Target: UDP-glucose/GDP-mannose dehydrogenase N-terminal domain-containing protein, from Rhabditida.

Target sequence: MFKKVEKITCVGAGYVGGPTCAMIAHKCPDIQVTVVDMNMEKIEQWNSEKLPIFEPGLEEIVMAARGKNLHFITDIPKAIREADLIFISVNTPTKTYGRGKGMAPDLKYVESVSRTIAQHAVGPKIVVEKSTVPVRAAESINAILREAQRNDPRLKFQVLSNPEFLAEGTAIRDLSNPDRVLIGGESSPEGNIIFLKNLFLFFKMDNS

Starting minibinder sequence: MSKEKGRELLFVEVIKHKDGTATMSLKKIGEPDKTLATIELSKDDAHLVFAIFGDGQLKTIKEFASLYL

The two are predicted to dock like this:
């Protein structure tokens, strides 16, 4: 059974994952947000006084939330086990505003992270991919995660697509409050009602 | 790439209202004017959805659907 999101992990501490997660931590102080990356030097920079990425307003958000509800770590297995929702931050290391058009490199990364999620998940997880090729990315992720579900029925995965377009130098504080969000999901007729229901249950808070 | 054009793929459009609540509508790619189901979100649930998925980038149904071509 999916539960209300209290812990979010983003795999990838790059130009997309860092600022996106810092903003979530800022807007939702009650959610624990963890950005995880194998690159120790990048994580050390996120934990230092000089962030590895400059965006107007980003430093203030990171410094206010870091060590409270925003965490930068290298322990990927721990971050996956603890998460309710996991972002797969699909970006190329150096050219995010040009967004890579090569599907194979993006898909290899997505598949690698998906296998790591499958290895370490211990309960229900929402998995959100942010690639610019959502059909193929979702197919790859679902193939890996559904195989893991067949081998361990305690695992439940719901894959969502939320493509993101970031331009280099975009001010994080100025981006604000969109009035529309678009989320992709299931691709089967039987899945239509299940997708909406799962998404609703995932976000619904049952206050007693 | 283009061979996957025309698959029946689903998406959810979440629209935030002035009072802070939102409407979540299930739709099919290619038929944005037809709504398959709706759910109303409380202020707290809408805040959560928009904080997690509502990155400041402008997203239109047309731009979103173009990724599925």

All structures are predicted, and each effect reflects a model's assessment of the interface rather than a measurement.

## Variant 1

What does D to I at binder position 55 do? This loop aspartate lies against target E164, another negative charge.

Result: The calculation shows no real preference, so D55 stays. Isoleucine only grazes the target, perhaps trading lost packing for less repulsion.

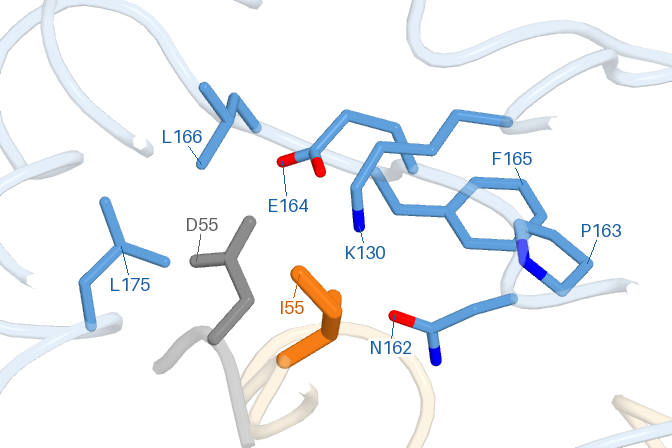
D to I at position 55 near target E164 and F165, with the old side chain gray, the new orange and target residues blue. Only one of the repeated predictions is pictured each time, with dashes for its possible hydrogen bonds; some don't hold up in repeat predictions, and the text doesn't count them.

## Variant 2

What about M to F at position 24 with F to V at position 53? M24 touches target L196 and L199, while F53 nestles among target residues including V128, V181, I183 and F203.

Result: The pair scores far below the start, with no reliable placement. Valine may underfill the hydrophobic pocket, though either mutation could be responsible.

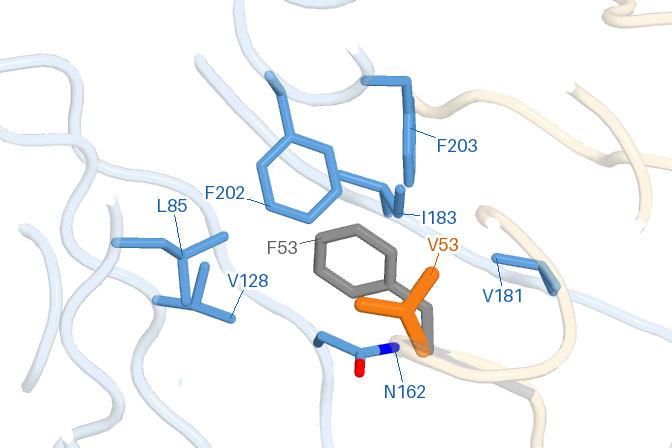
F to V at position 53, with target V128, I183 and F203.

## Variant 3

How does K to Y at position 16 fare with T to Q at position 60? K16 pairs its backbone with target D179, and T60 skims target R180 and L182.

Result: The calculation strongly disfavors them and cannot dock the binder convincingly. The contacts do not explain why.

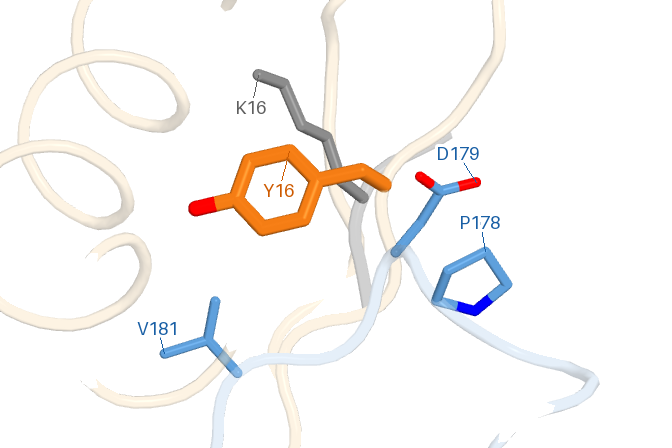
K to Y at position 16, beside target D179.

## Variant 4

What follows from F to I at position 64? This third-helix ring rests on target P163 and L182.

Result: Predicted binding is about the same, and F64 stays. Isoleucine meets target F165 and L182, suggesting that a ring is optional.

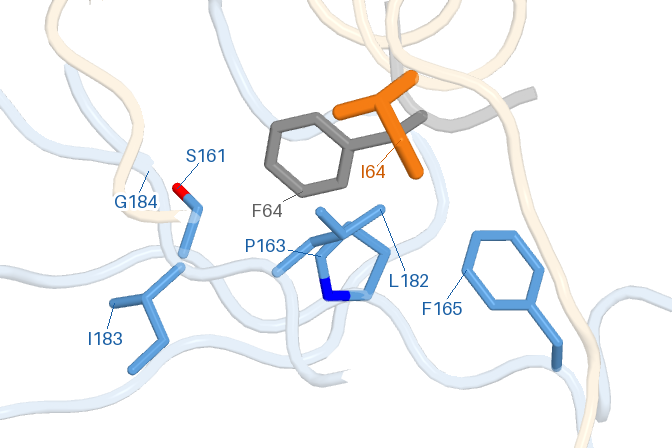
F to I at position 64, with target P163, F165 and L182.

## Variant 5

What happens with D to P at position 45? This second-helix aspartate lightly contacts target F203 and M205.

Result: A much weaker binder is expected, and its placement is uncertain. Proline lacks a backbone amide hydrogen and may disturb the helix.

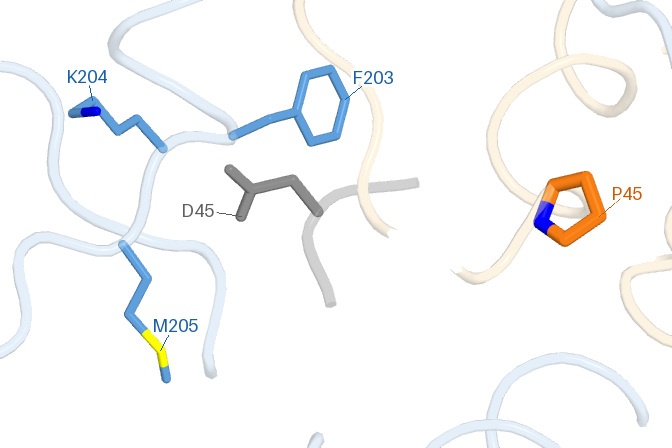
D to P at position 45, overlaid on the earlier pose near target F203, K204 and M205.

## Variant 6

How does R to T at position 7 compare? From the first helix, R7 forms a salt bridge with target E139.

Result: It scores about level with the start and is not kept. Threonine lies against target E186, so the salt bridge appears replaceable.

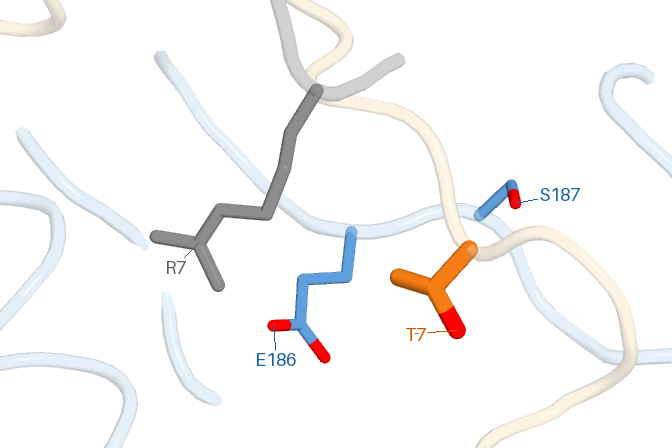
R to T at position 7 near target E186 and S187, with the old binder overlaid on the new pose.

## Variant 7

What comes of L to V at position 9, D to W at position 45 and Q to I at position 57? L9 and D45 make little contact, while loop residue Q57 touches target L166 and hydrogen bonds to the backbone of target F165.

Result: The set is heavily disfavored, leaving no trustworthy pose. Isoleucine's side chain cannot hydrogen bond, one possible cause among several.

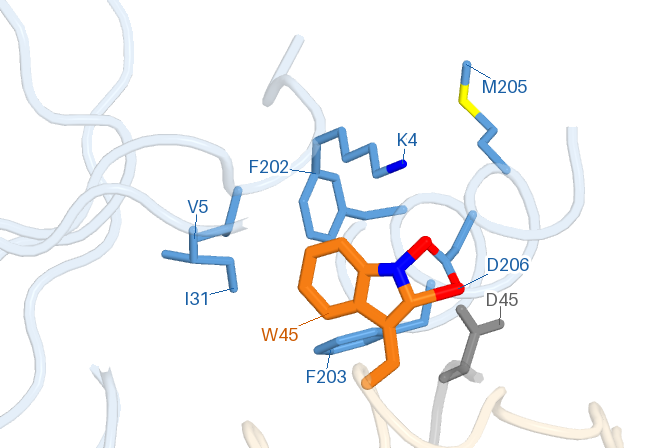
D to W at position 45, with target F203 and M205.

## Variant 8

What about F to R at position 11, L to K at position 26 and D to L at position 45? Strand residue F11 touches target L182, L26 meets target F195 and L196, and D45 is peripheral.

Result: This variant falls far below the start and lacks a dependable pose. Placing charges against hydrophobic surfaces may contribute.

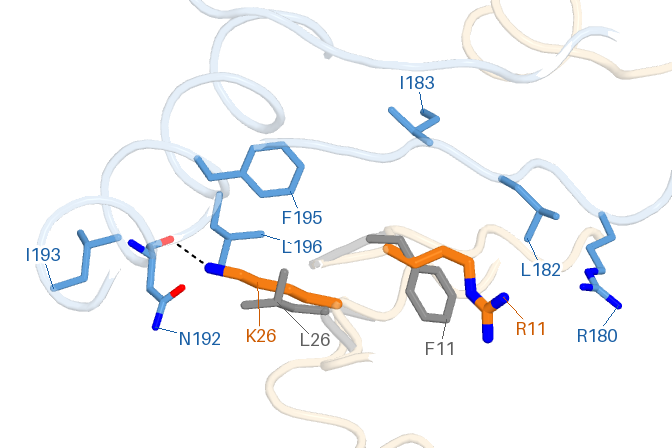
L to K at position 26 and F to R at position 11, with target L182, F195 and L196.

## Variant 9

What does G to V at position 54 do? This loop glycine scarcely reaches target P178 and V181.

Result: Strongly favored by the calculation, it becomes the best design so far. Valine packs against target L175 and P178, and its backbone hydrogen bonds to target K130. It probably fills hydrophobic space that glycine leaves empty.

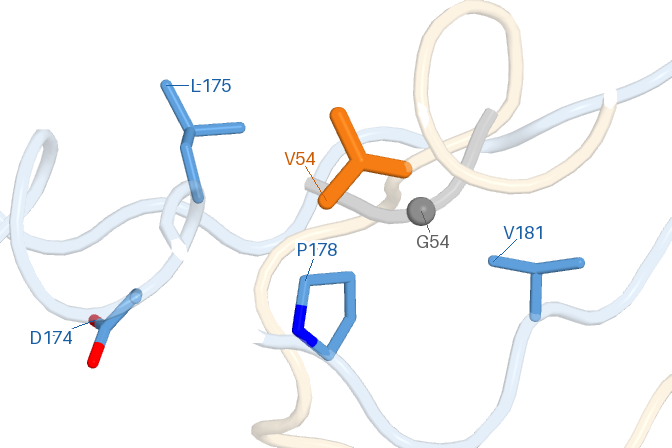
G to V at position 54, with target L175 and P178.

## Variant 10

How do E to W at position 13, F to Y at position 50 and F to S at position 53 fare? E13 forms a salt bridge with target R180, F50 covers target P178 through V181, and F53 occupies its pocket.

Result: They score far below the best design so far, with no credible pose. Losing the salt bridge or the pocket's ring could each matter.

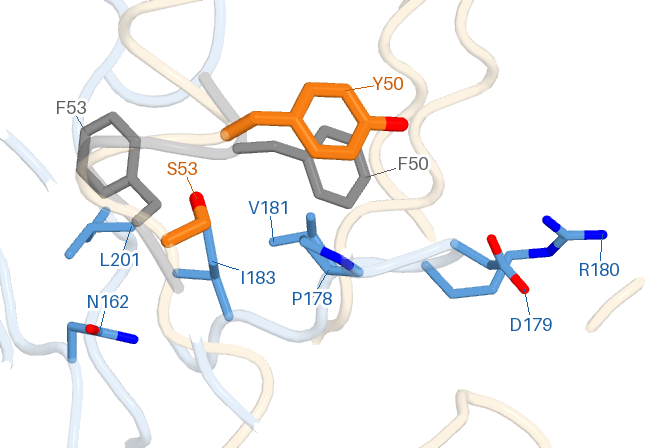
F to S at position 53 and F to Y at position 50, with target P178, V181 and I183.

## Variant 11

What follows from V to Y at position 12, I to W at position 61 and Y to M at position 68? V12 pairs with target I183, I61 makes little contact, and Y68 touches target P134 and V135 and hydrogen bonds to target S161.

Result: A weaker binder is expected. Y12 preserves the backbone pairing and W61 remains peripheral. M68 keeps the packing but loses the hydrogen bond, possibly part of the cost.

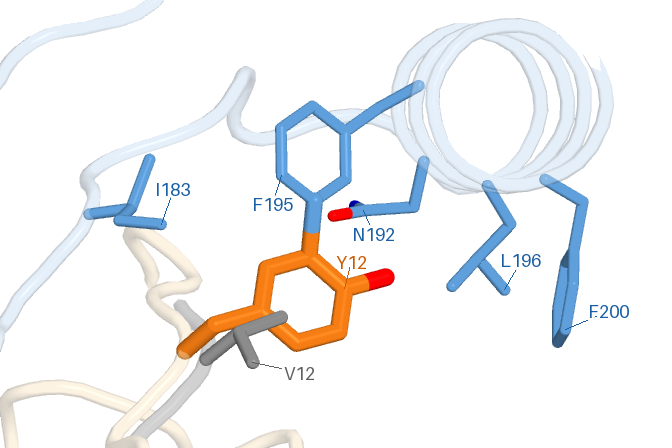
V to Y at position 12, with target I183, F195 and L196.

## Variant 12

What happens with M to R at position 24? This second-strand methionine now rests against target F200.

Result: The calculation sharply disfavors it and gives no reliable pose. A charge probably suits this hydrophobic helix face poorly.

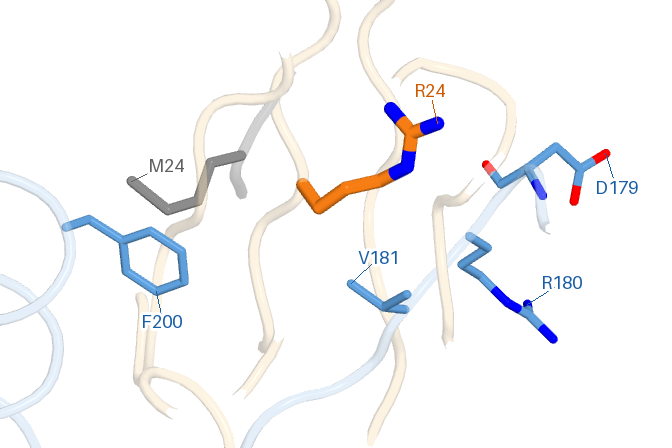
M to R at position 24, overlaid on the earlier pose near target V181 and F200.

## Variant 13

What about H to E at position 47, Q to K at position 57 and F to L at position 64? H47 hydrogen bonds to the backbone of target K27, Q57 grazes target D174, and F64 touches target P163 and L182.

Result: Much weaker binding is predicted. The binder shifts, and K57 reaches target F165, but E47 and L64 make no consistent contact. Those losses may outweigh the gain.

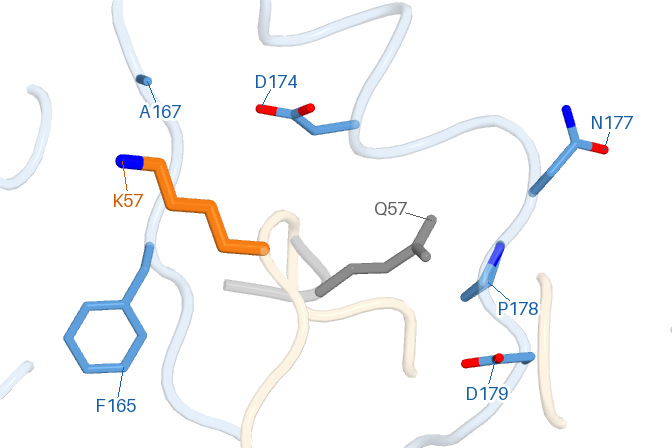
Q to K at position 57, with target F165 and D174.

## Variant 14

How do I to H at position 15, L to D at position 26 and L to W at position 67 compare? I15 touches target R180, L26 meets target L196, and L67 lies against target P134, P163 and F165.

Result: They score far below the best design so far. All three replacements only brush the target, suggesting lost packing without singling out one mutation.

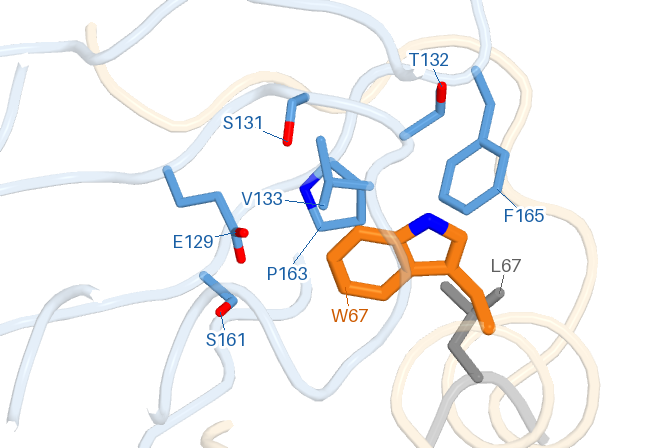
L to W at position 67, with target T132, P163 and F165.

## Variant 15

What comes of L to P at position 10 with V to G at position 54? First-strand L10 now sits loosely near target G185 and N192, while V54 packs against target L175 and P178.

Result: The calculation favors the pair, giving a new best design so far. Although G54 gives up packing, P10 pairs its backbone with target G185 and contacts target E186, N192 and F195. Proline is now the only difference from the start, and it may help by holding the strand in a suitable shape.

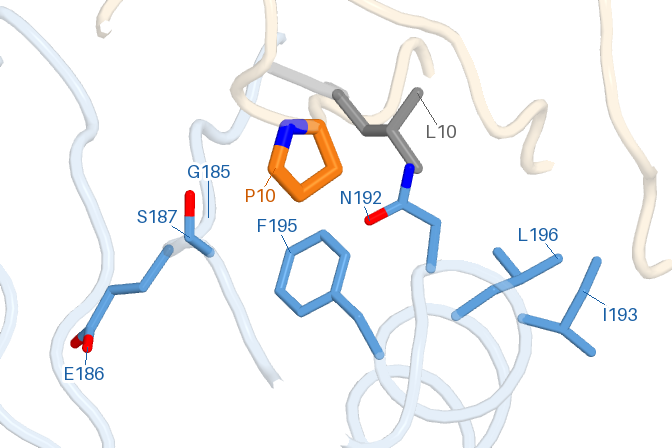
L to P at position 10, with target G185, N192 and F195.

## Variant 16

What about G to L at position 6, L to Y at position 48 and I to P at position 61? G6 and I61 make little contact, while second-helix L48 touches target I31, F203 and M205.

Result: A stronger binder is expected, and all three carry forward. L6 packs against target V135, Y48 lies along target C28 and I31 and hydrogen bonds to target D30, and P61 stays peripheral. The added contacts may help, but no mutation is tested alone.

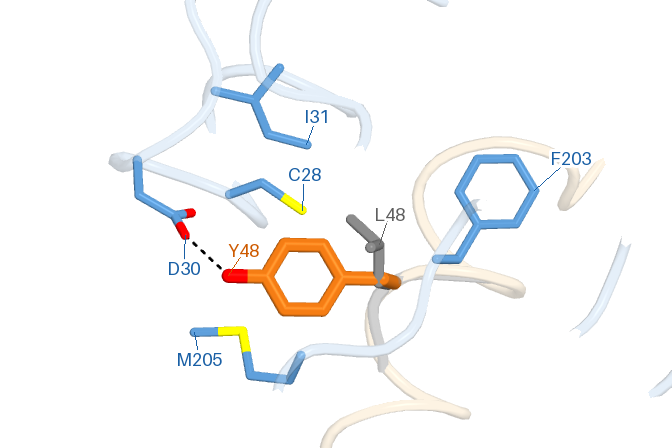
L to Y at position 48, with target C28, D30 and I31.

## Variant 17

What does F to L at position 11 do? This first-strand ring leans on target L182.

Result: It roughly ties with the best design so far, so F11 stays. Leucine keeps the contact, suggesting that a smaller hydrophobic side chain suffices.

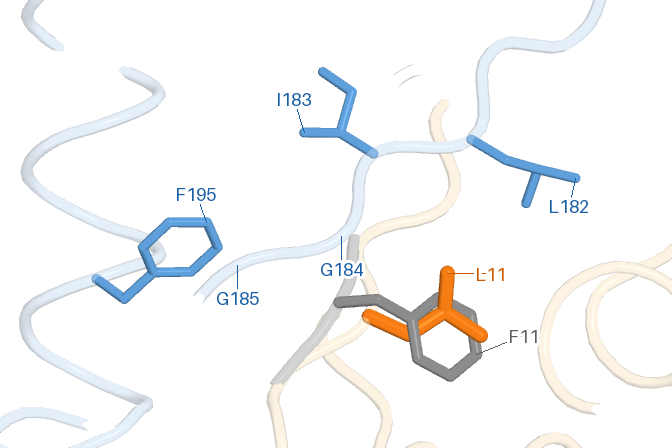
F to L at position 11, beside target L182.

## What does this target want from a binder?

The overall best is variant 16, which scores far above the start and carries L6, P10, Y48 and P61.

Final sequence: MSKEKLRELPFVEVIKHKDGTATMSLKKIGEPDKTLATIELSKDDAHYVFAIFGDGQLKTPKEFASLYL

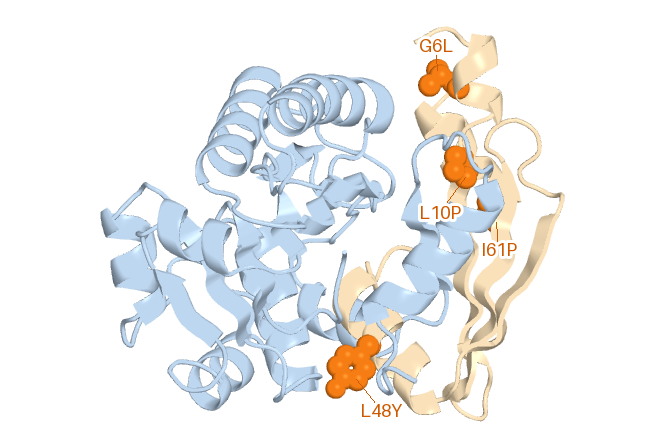
The final complex, with the target pale blue, the binder pale orange and side chains that differ from the start as orange spheres.

The predictions favor a binder strand, positions 10 to 16, whose backbone pairs with target D179 through G185, with proline at position 10. They also favor hydrophobic side chains at binder positions 24 and 26, facing the target helix around L196 and F200. Binder F50, F53 and L67 supply further packing, while E13, H47 and Y48 add polar contacts, although these are only tested in combinations. Valine at position 54 is favored over glycine but is untested alongside P10.

The calculation tolerates leucine at position 11 and isoleucine at position 64. It disfavors proline at position 45 and variants that put charges at positions 24 or 26 or shrink F53.